The starting design was a 77-residue minibinder set against adenylate kinase from Nitrososphaerota, an enzyme that transfers phosphate between adenine nucleotides.

Target sequence: MIVVTGSPGTGKHSVSDVLSGMLGLPVLDINGIASGAGLAGPGGVDTDLLRGQVRGRDGIAVGHLAPYVVDDPEAAVILRRSPYELERVYGGRGYDRAKISENVAAEILGVVAYEALSRYGEAAVQVDSTGRTAQETAEAAGRCMDGAPGDEVDWLGMVHEAGDIGRFFA

Starting binder sequence: MSFSKSLRKFFEELQDAVKKKLGSLSEEALKIKQDIVMEAAREIYQYLIENPDASEKEKIDYLKDLKDEYKEKIKKL

Backbone model:
């Protein structure tokens, strides 16, 4: 099992589609599996039950919940994207300012990324999708699966050094 | 240690503490973590705008005090 995770707007599904073609593996959309099995409710998804739906399958598990349901991946690809680029992506999706601010700040603080980093350790690699196509990002991920180092990502440090804390956290 | 490095460490430790307290891997737990992390980030921003002349050491000491505050908040989850 390969995990592809990351914040909204990092290209998880597009990159997973390219990786699927590269590796000959099916895409397992974790949110889609949860919905199809009736596991999505008002309190969210019960990840123990969702793990049972995923156990024993092989493929590319994609979604922000994938780190909760895949125990021992061959690799975990954590997609990252610049907060400046994400602002534009979310604006283009018609998100209101509150939703843009909340999702950009979550990427800066690594809310989604840290779940995979803390759980998977050396099996996890970060791939920065900033300024890259889905094809380019998937090719970088493929190199990391073959032993290339992942990207170093420190949005909080970058934003602080740029004097932009107020832009994102006001 | 620089303020930038201290800030990253603060948020990593905050996230670990919330995850440990909640004990479950769920979408609800992720949302609670995100809300707490965002609250702390906004509080730190408010400190920075209220204290524009704070030294790097003063800012790092502030993070130590804030860490203790959030430890108490997390106990109430």
């Amino acid at each position: 099992m390969i995990v592809v995770t990351g914040s909204p707007g990092t290209g998880k599904h597009s990159v997973s589609d390219v990786l699927s073609g590269m590796l000959g593996l099916p895409v397992l959309d974790i949110n889609g599996i949860a919905s199809g099995a009736g596991l999505a409710g008002p309190g969210g998804v019960d990840t123990d039950l969702l793990r049972g739906q995923v156990r024993g399958r092989d493929g590319i598990a994609v979604g922000h919940l994938a780190p909760y349901v895949v125990d021992d991946p061959e690799a975990a690809v954590i997609l990252r994207r610049s907060p400046y680029e994400l602002e534009r992506v979310y604006g283009g999706r018609g998100y209101d300012r509150a939703k843009i601010s909340e999702n950009v700040a979550a990427e800066i603080l690594g809310v989604v990324a840290y779940e995979a980093l803390s759980r998977y350790g050396e099996a996890a690699v970060q791939v920065d999708s900033t300024g890259r196509t889905a094809q380019e990002t998937a090719e970088a991920a493929g190199r990391c699966m073959d032993g290339a180092p992942g990207d170093e990502v420190d949005w909080l440090g970058m934003v602080h050094e740029a004097g932009d804390i107020g832009r994102f956290f006001a | 240690m620089s303020f930038s490095k201290s800030l990253r460490k603060f948020f990593e430790e905050l996230q670990d503490a919330v995850k440990k307290k909640l004990g479950s891997l769920s979408e609800e737990a992720l949302k609670i973590k995100q809300d707490i992390v965002m609250e702390a980030a906004r509080e730190i921003y408010q400190y920075l705008i209220e204290n524009p002349d704070a030294s790097e050491k003063e800012k790092i000491d502030y993070l130590k005090d804030l860490k203790d505050e959030y430890k108490e908040k997390i106990k109430k989850l």

The binder met the target with two helices and the loop between them. Its first helix ran past the target's His160, Leu156 and Tyr114, while its second reached from Leu65 across Val111 and Leu109 to Phe169. All structures and binding changes described here were computed by a model, and none was measured. Each candidate was made from, and compared with, the best design so far, called the template. Edited residues always belong to the binder.

The first candidate combined Phe11Tyr and Leu30His. Phe11, in the first helix, had rested on the target's Leu109 and Leu156, and Leu30, in the second, against Glu115. Predicted binding was reduced, and the model could not place the binder reliably. Both edits brought polar groups to nonpolar positions, which may have made burial costlier, but their effects could not be separated.

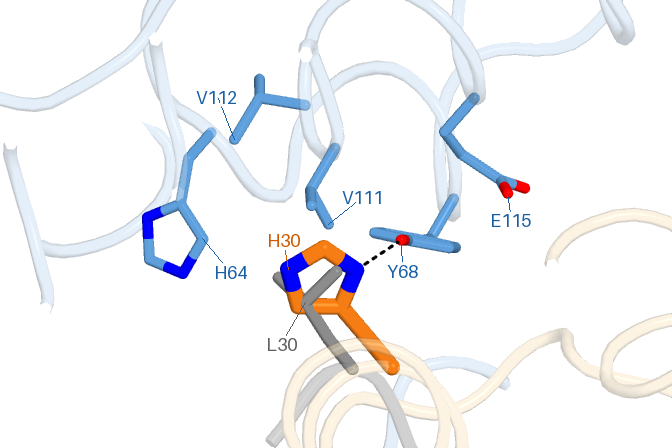
Leu30His near the target's His64, Tyr68, Val111, Val112 and Glu115, with the old side chain gray, the new one orange and target residues blue. Each close-up shows one of several predicted models, with close polar atoms joined by dashes; the text follows the consensus of the predictions, so the two can differ.

Phe3Tyr came with Leu30Pro, altering the ring that lay against the target's His160 and the leucine beside Glu115. This candidate ranked far lower, with an uncertain placement. Proline lacks the backbone hydrogen a helix uses for bonding and may have distorted the second helix, although the tyrosine was not tested alone.

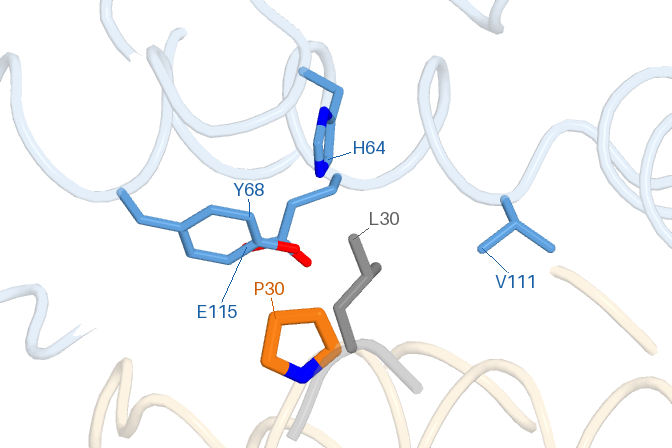
Leu30Pro with the target's His64, Tyr68, Val111 and Glu115.

Next came Lys19Gln and Leu25Phe. Lys19 had formed a salt bridge with the target's Glu115 and a hydrogen bond with Ser118. Leu25, in the loop, had touched Tyr68 and bonded to Thr47 through its backbone. Predicted binding improved, and both edits entered the template. Gln19 kept the Ser118 bond and lay against Tyr114, while Phe25 spread across Tyr68, Glu115 and Arg119. Broader packing may have outweighed the lost polar links, which also included those from the binder's Lys31 and Gln34 to the target's Glu102.

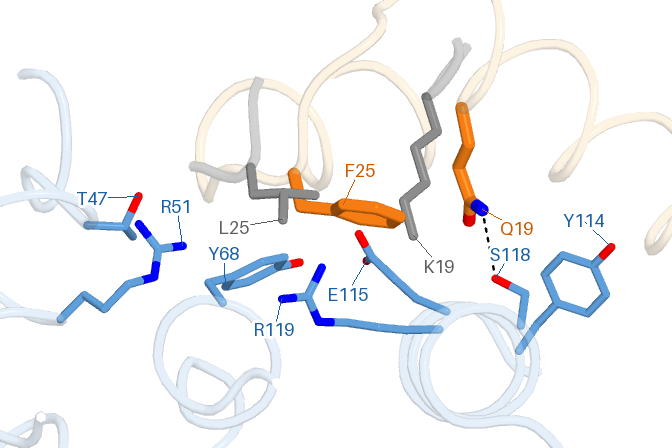
Leu25Phe and Lys19Gln among the target's Thr47, Tyr68, Tyr114, Glu115, Ser118 and Arg119.

Asp16Ile replaced a first-helix acid that sat against the target's Tyr114. The model judged this candidate less likely to bind. Ile16 found no lasting partner, although the binder's Lys33 gained packing against the target's Val111. Aspartate's short, polar side chain apparently suited the edge of the tyrosine better than a branched hydrocarbon did.

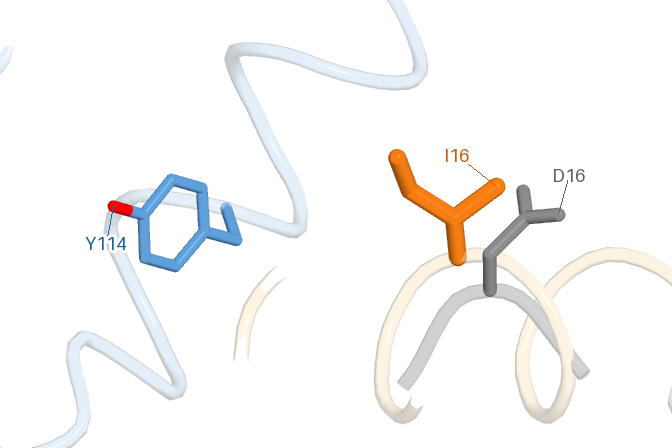
Asp16Ile and the target's Tyr114.

Gln15Ala was paired with Leu30Trp. Gln15 had hydrogen-bonded to the backbone of the target's Leu109 and leaned on Tyr114, and Leu30 now touched Val111 as well as Glu115. Predicted binding fell sharply, and no dependable arrangement emerged. Alanine could not make the glutamine's bond, and tryptophan may have been too bulky, so either edit could have been responsible.

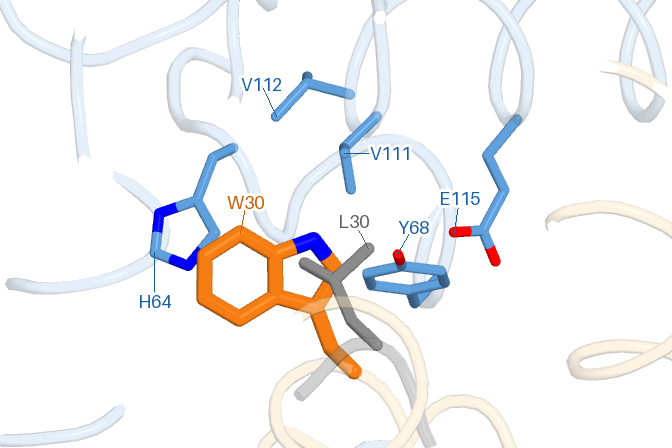
Leu30Trp with the target's His64, Tyr68, Val111, Val112 and Glu115.

Leu30Phe then changed that same leucine, next to the target's Val111 and Glu115, by itself. Predicted binding was essentially unchanged, and the template kept leucine. Phe30 held both neighbors and reached Val112, while the binder's Tyr45 lost touch with the target's Ile165. The site evidently had room for a plain aromatic ring, without rewarding it.

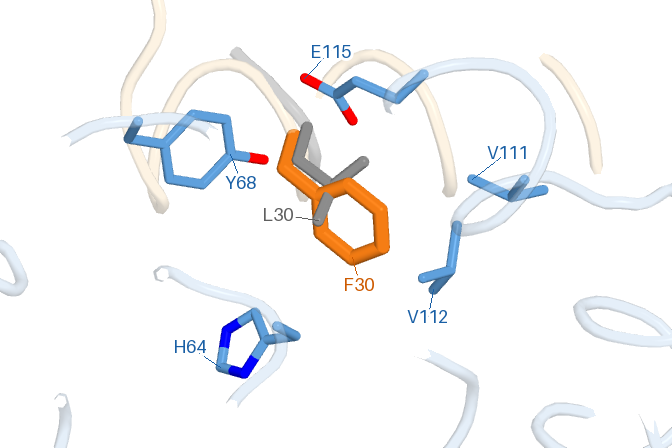
Leu30Phe beside the target's Val111, Val112 and Glu115.

Another candidate carried Ser4Gln, Glu12Phe, Asp16Val and Glu27Val. Ser4 had only grazed the target's Gly157, His160 and Glu161. Glu12 and Asp16 had both touched Tyr114, with a backbone hydrogen bond in the case of Glu12, and Glu27 had rested on Leu65. It ranked far below the template. Gln4 met Gly157, Phe12 stayed on Tyr114 without the bond, Val16 merely brushed Ser118, and Val27 remained on Leu65. Stripping polar interactions from around Tyr114 was a plausible cause, though no single edit could be blamed.

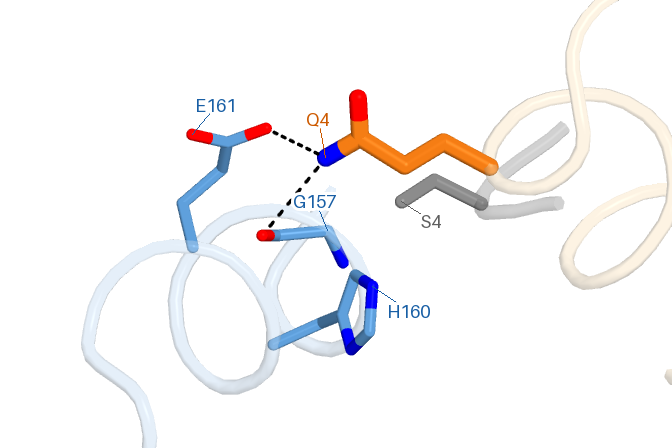
Ser4Gln near the target's Gly157, His160 and Glu161.

Asp16Glu and Gln19Asp changed two residues lying against the target's Tyr114, the latter also bonded to Ser118. Predicted binding was reduced. Glu16 had no consistent contact, Asp19 sat close to the target's Glu115, and the binder's Lys33 lost its bond to the Val111 backbone. Repulsion between Asp19 and Glu115 probably contributed, and preserving the charge at position 16 had not preserved its contact.

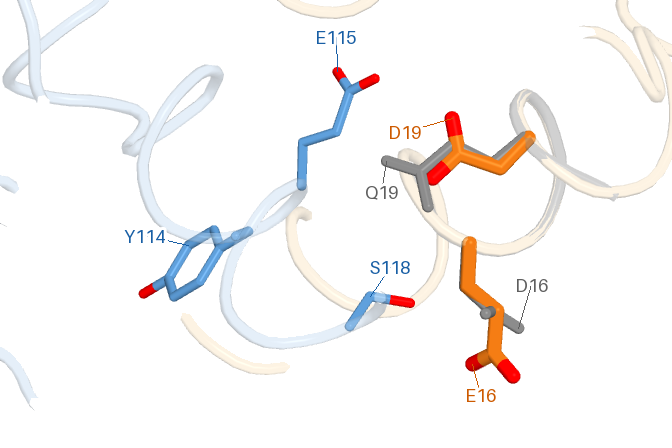
Gln19Asp and Asp16Glu with the target's Tyr114, Glu115 and Ser118.

Ser4Asp, Arg8Thr, Glu12Met and Asp16Ser ran along one face of the first helix. Ser4 had skimmed the target's Gly157, His160 and Glu161, Arg8 had lightly touched Val153, Asp154 and Leu156, and Glu12 and Asp16 had met Tyr114. By the model, the candidate was much less likely to bind. Asp4 bonded to His160 but lay near the like-charged Glu161, and Thr8 bonded to Asp154. Met12 stayed on Tyr114 without the backbone bond, and Ser16 lost contact. The new hydrogen bonds seemingly could not offset the repulsion and the losses at Tyr114.

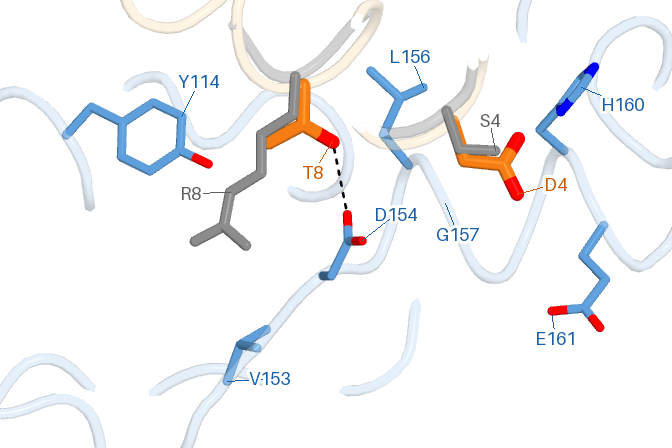
Ser4Asp and Arg8Thr near the target's Asp154, Leu156, Gly157, His160 and Glu161.

Ser24Lys altered a loop residue that had no regular contact with the target. Predicted binding improved greatly, and this candidate became the template. Lys24 made no lasting contact either, but along the second helix the binder's Leu30, Lys33 and Ala41 gained packing against the target's Val112, Val111 and Leu109, respectively. The lysine may have influenced the loop's shape or the overall charge, but its own contacts did not explain the result.

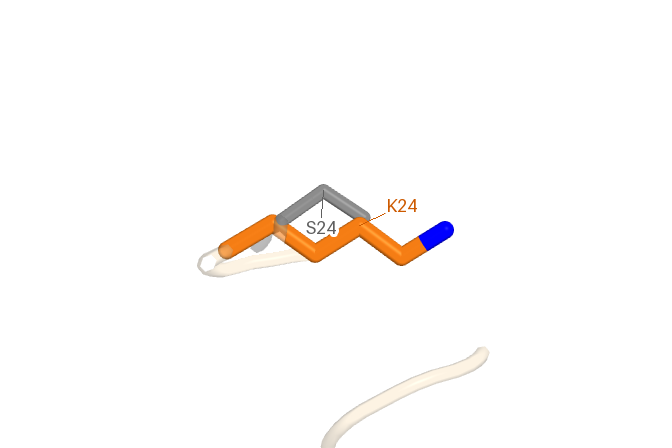
Ser24Lys, with no target residue near enough to be drawn.

Arg8Lys, Lys33Arg, Ala41Met and Leu48Glu followed together. In this template, Arg8 had paired with the target's Glu152 and touched Asp154, and Lys33 had lain on Val111 and bonded to its backbone. Ala41 had touched Leu109 and Phe169, while Leu48 had no stable partner. The candidate ranked higher, and the whole set was carried forward.

Lys8 retained only Asp154. Arg33 kept the backbone bond, lay against Tyr114 and formed a salt bridge with Glu115. Met41 extended its reach to Ile165, and Glu48 hydrogen-bonded to His160. The binder's Asp16 also gained a bond to the target's Tyr114, while Glu12 left that ring and Gln19 lost its bond to Ser118. Fuller nonpolar packing and well-matched polar partners could both have helped, and the credit belonged to the group.

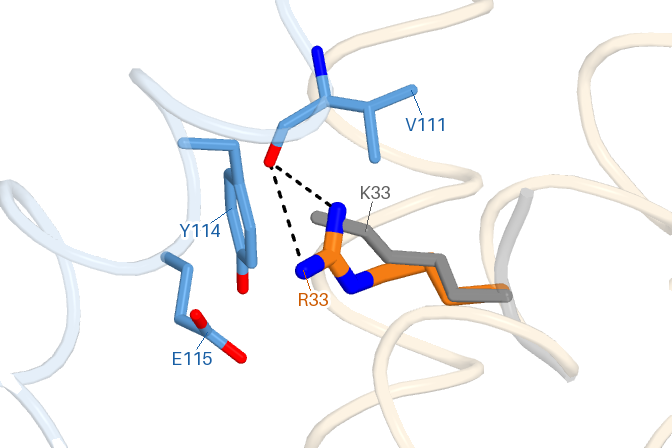
Lys33Arg with the target's Val111, Tyr114 and Glu115.

Phe11Ile substituted a smaller, branched side chain for the ring on the target's Leu109 and Leu156. The ranking stayed about level, and the edit was not kept. Ile11 touched both leucines, suggesting that this contact did not require an aromatic residue.

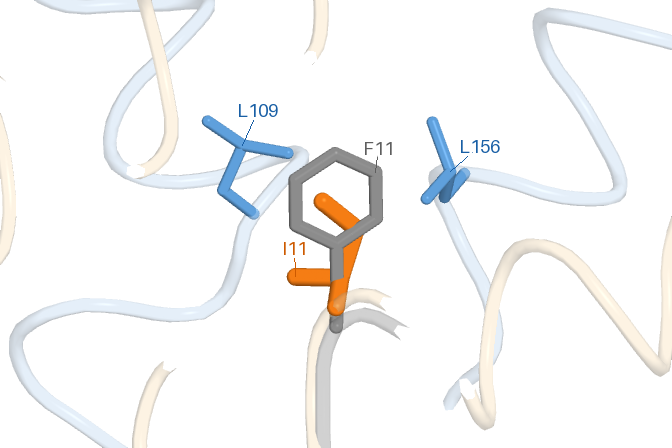
Phe11Ile with the target's Leu109 and Leu156.

Arg33Tyr replaced the residue that engaged the target's Val111 backbone, Tyr114 and Glu115. Predicted binding dropped steeply. Tyr33 simply rested on Val111, with neither hydrogen bond nor salt bridge. The binder's Gln15 also lost its bond to the target's Leu109, and Asp16 and Gln19 no longer lay on Tyr114, though Gln19 regained Ser118. This single edit suggested that a long, positively charged hydrogen-bond donor here supported the surrounding interface.

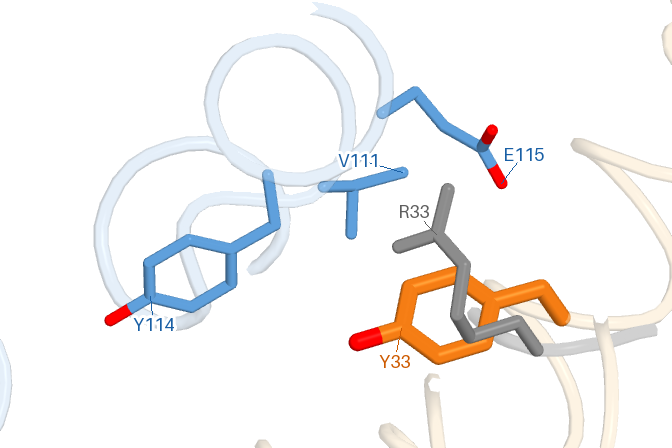
Arg33Tyr among the target's Val111, Tyr114 and Glu115.

Leu7Met and Lys8Arg changed first-helix neighbors that touched the target's His160 and Asp154, respectively. The model found the candidate about as likely to bind, so the template stood. Met7 added Leu156, and Arg8 restored the salt bridge to Glu152. These additions may have been too peripheral to matter, as exposed salt bridges compete with water.

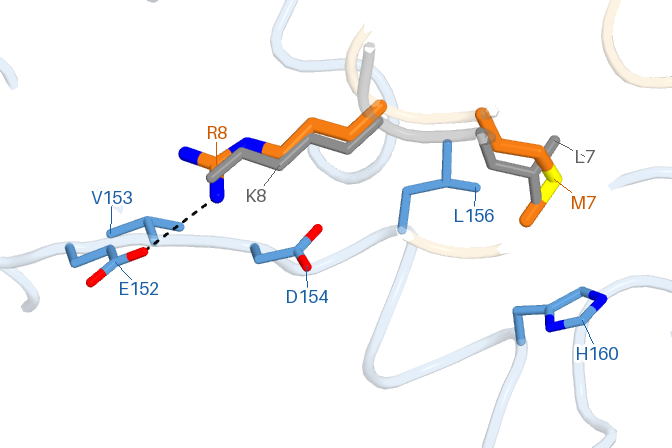
Lys8Arg and Leu7Met near the target's Glu152, Asp154, Leu156 and His160.

Ser4Trp and Val37Trp enlarged a serine that just reached the target's Gly157 and Glu161 and a second-helix valine seated on Leu109. The pair ranked far lower. Trp4 lay on Leu156 and His160, and Trp37 on Leu109 and Val111. However, the binder's Phe3 and Leu7 lost the target's His160, Gln15 lost its bond to Leu109, and Asp35 came near the like-charged Glu102. One or both bulky rings probably pushed the binder out of its earlier fit.

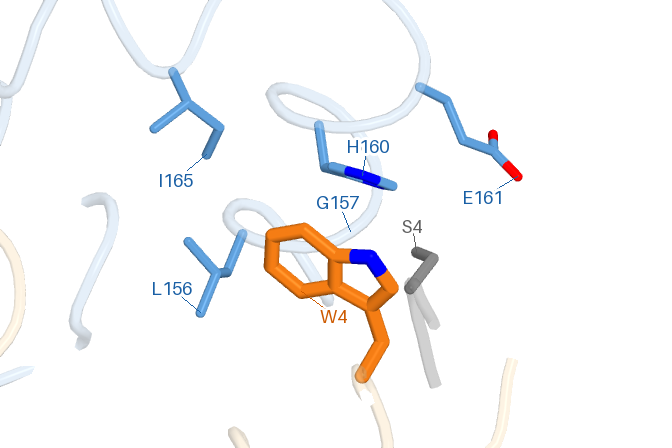
Ser4Trp with the target's Leu156, Gly157, His160, Glu161 and Ile165.

Phe3Thr exchanged the ring against the target's His160 for a small polar side chain. Predicted binding barely moved, and phenylalanine stayed. Thr3 still touched His160, while the binder's Ser4 gained a hydrogen bond to it and contact with Glu161. That may have compensated, or the ring may have contributed little.

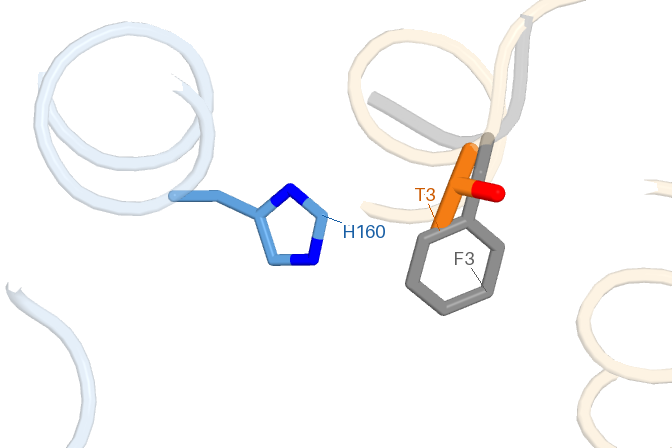
Phe3Thr beside the target's His160.

Phe11Gly removed the side chain that lay on the target's Leu109 and Leu156. The candidate ranked about the same and was not adopted. Gly11 had no persistent contact, and the binder's Met38 and Arg42 lost some packing, while Ser4 drew against the target's His160 and Glu161. The model apparently depended little on Phe11, although glycine generally destabilizes helices.

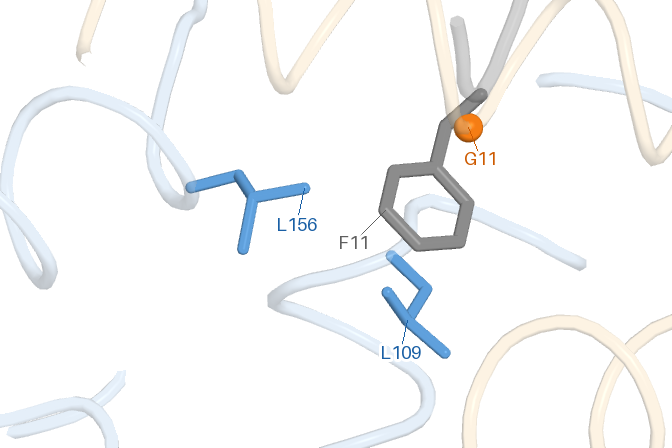
Phe11Gly with the target's Leu109 and Leu156.

Leu7Met appeared again, now with Arg42Gln. Leu7 had touched the target's His160, and Arg42, in the second helix, had lain along Phe169. Predicted binding was effectively unchanged, and neither edit was retained. Met7 again added Leu156, while Gln42 stayed on Phe169 and bonded to its backbone. As before, extra contacts toward the rim seemed to offer little.

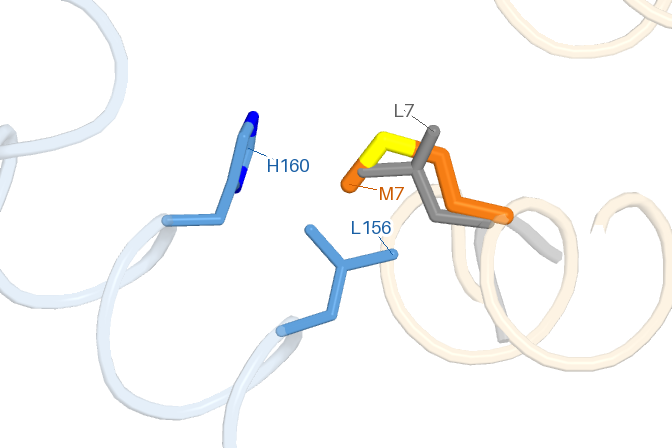
Leu7Met with the target's Leu156 and His160.

The best design overall was the template carrying Arg8Lys, Lys19Gln, Ser24Lys, Leu25Phe, Lys33Arg, Ala41Met and Leu48Glu. It ranked far above the starting design, and its interface was predicted with confidence.

Final binder sequence: MSFSKSLKKFFEELQDAVQKKLGKFSEEALKIRQDIVMEAMREIYQYEIENPDASEKEKIDYLKDLKDEYKEKIKKL

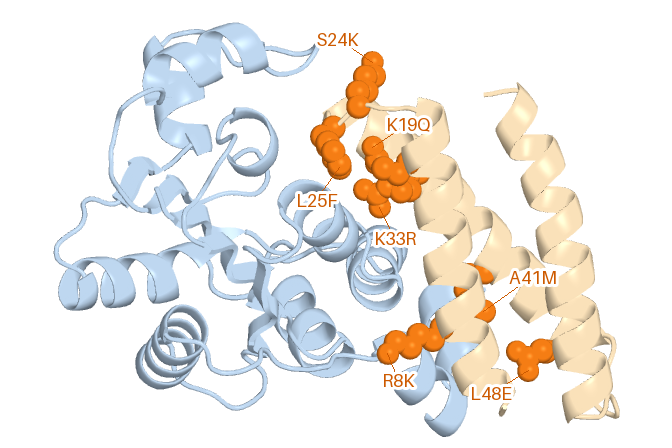
The whole final complex, with the target pale blue, the binder pale orange and side chains that differ from the start as orange spheres.

The predictions favored a binder anchored on the target's stretch from Leu109 to Glu115. The clearest preferences were at binder position 33, where arginine reached both the Val111 backbone and Glu115, and position 16, where aspartate met Tyr114 and every replacement tried lost that contact. Glutamines at 15 and 19 completed this polar cluster, though neither was tested alone. Lysine was strongly favored over serine at loop position 24, for reasons that remained unclear.

Around that center, the favored design placed nonpolar side chains from the binder on the target: Phe25 on Tyr68 and Arg119, leucine at 30 on Val111 (phenylalanine served equally), Val37 on Leu109, and Met41 and Tyr45 toward Ile165. The binder's Glu48 supplied a polar partner for His160. Support for Phe25, Met41 and Glu48 came only from grouped edits, while positions 3, 7, 8, 11 and 42 tolerated change.

The predictions argued against tyrosine at 33 and isoleucine at 16. Combined edits also cautioned against acids facing the target's Glu115 or Glu161, histidine, proline or tryptophan at 30, and tryptophans at 4 and 37. Added contacts did not make up for disturbing the polar cluster around the target's Tyr114.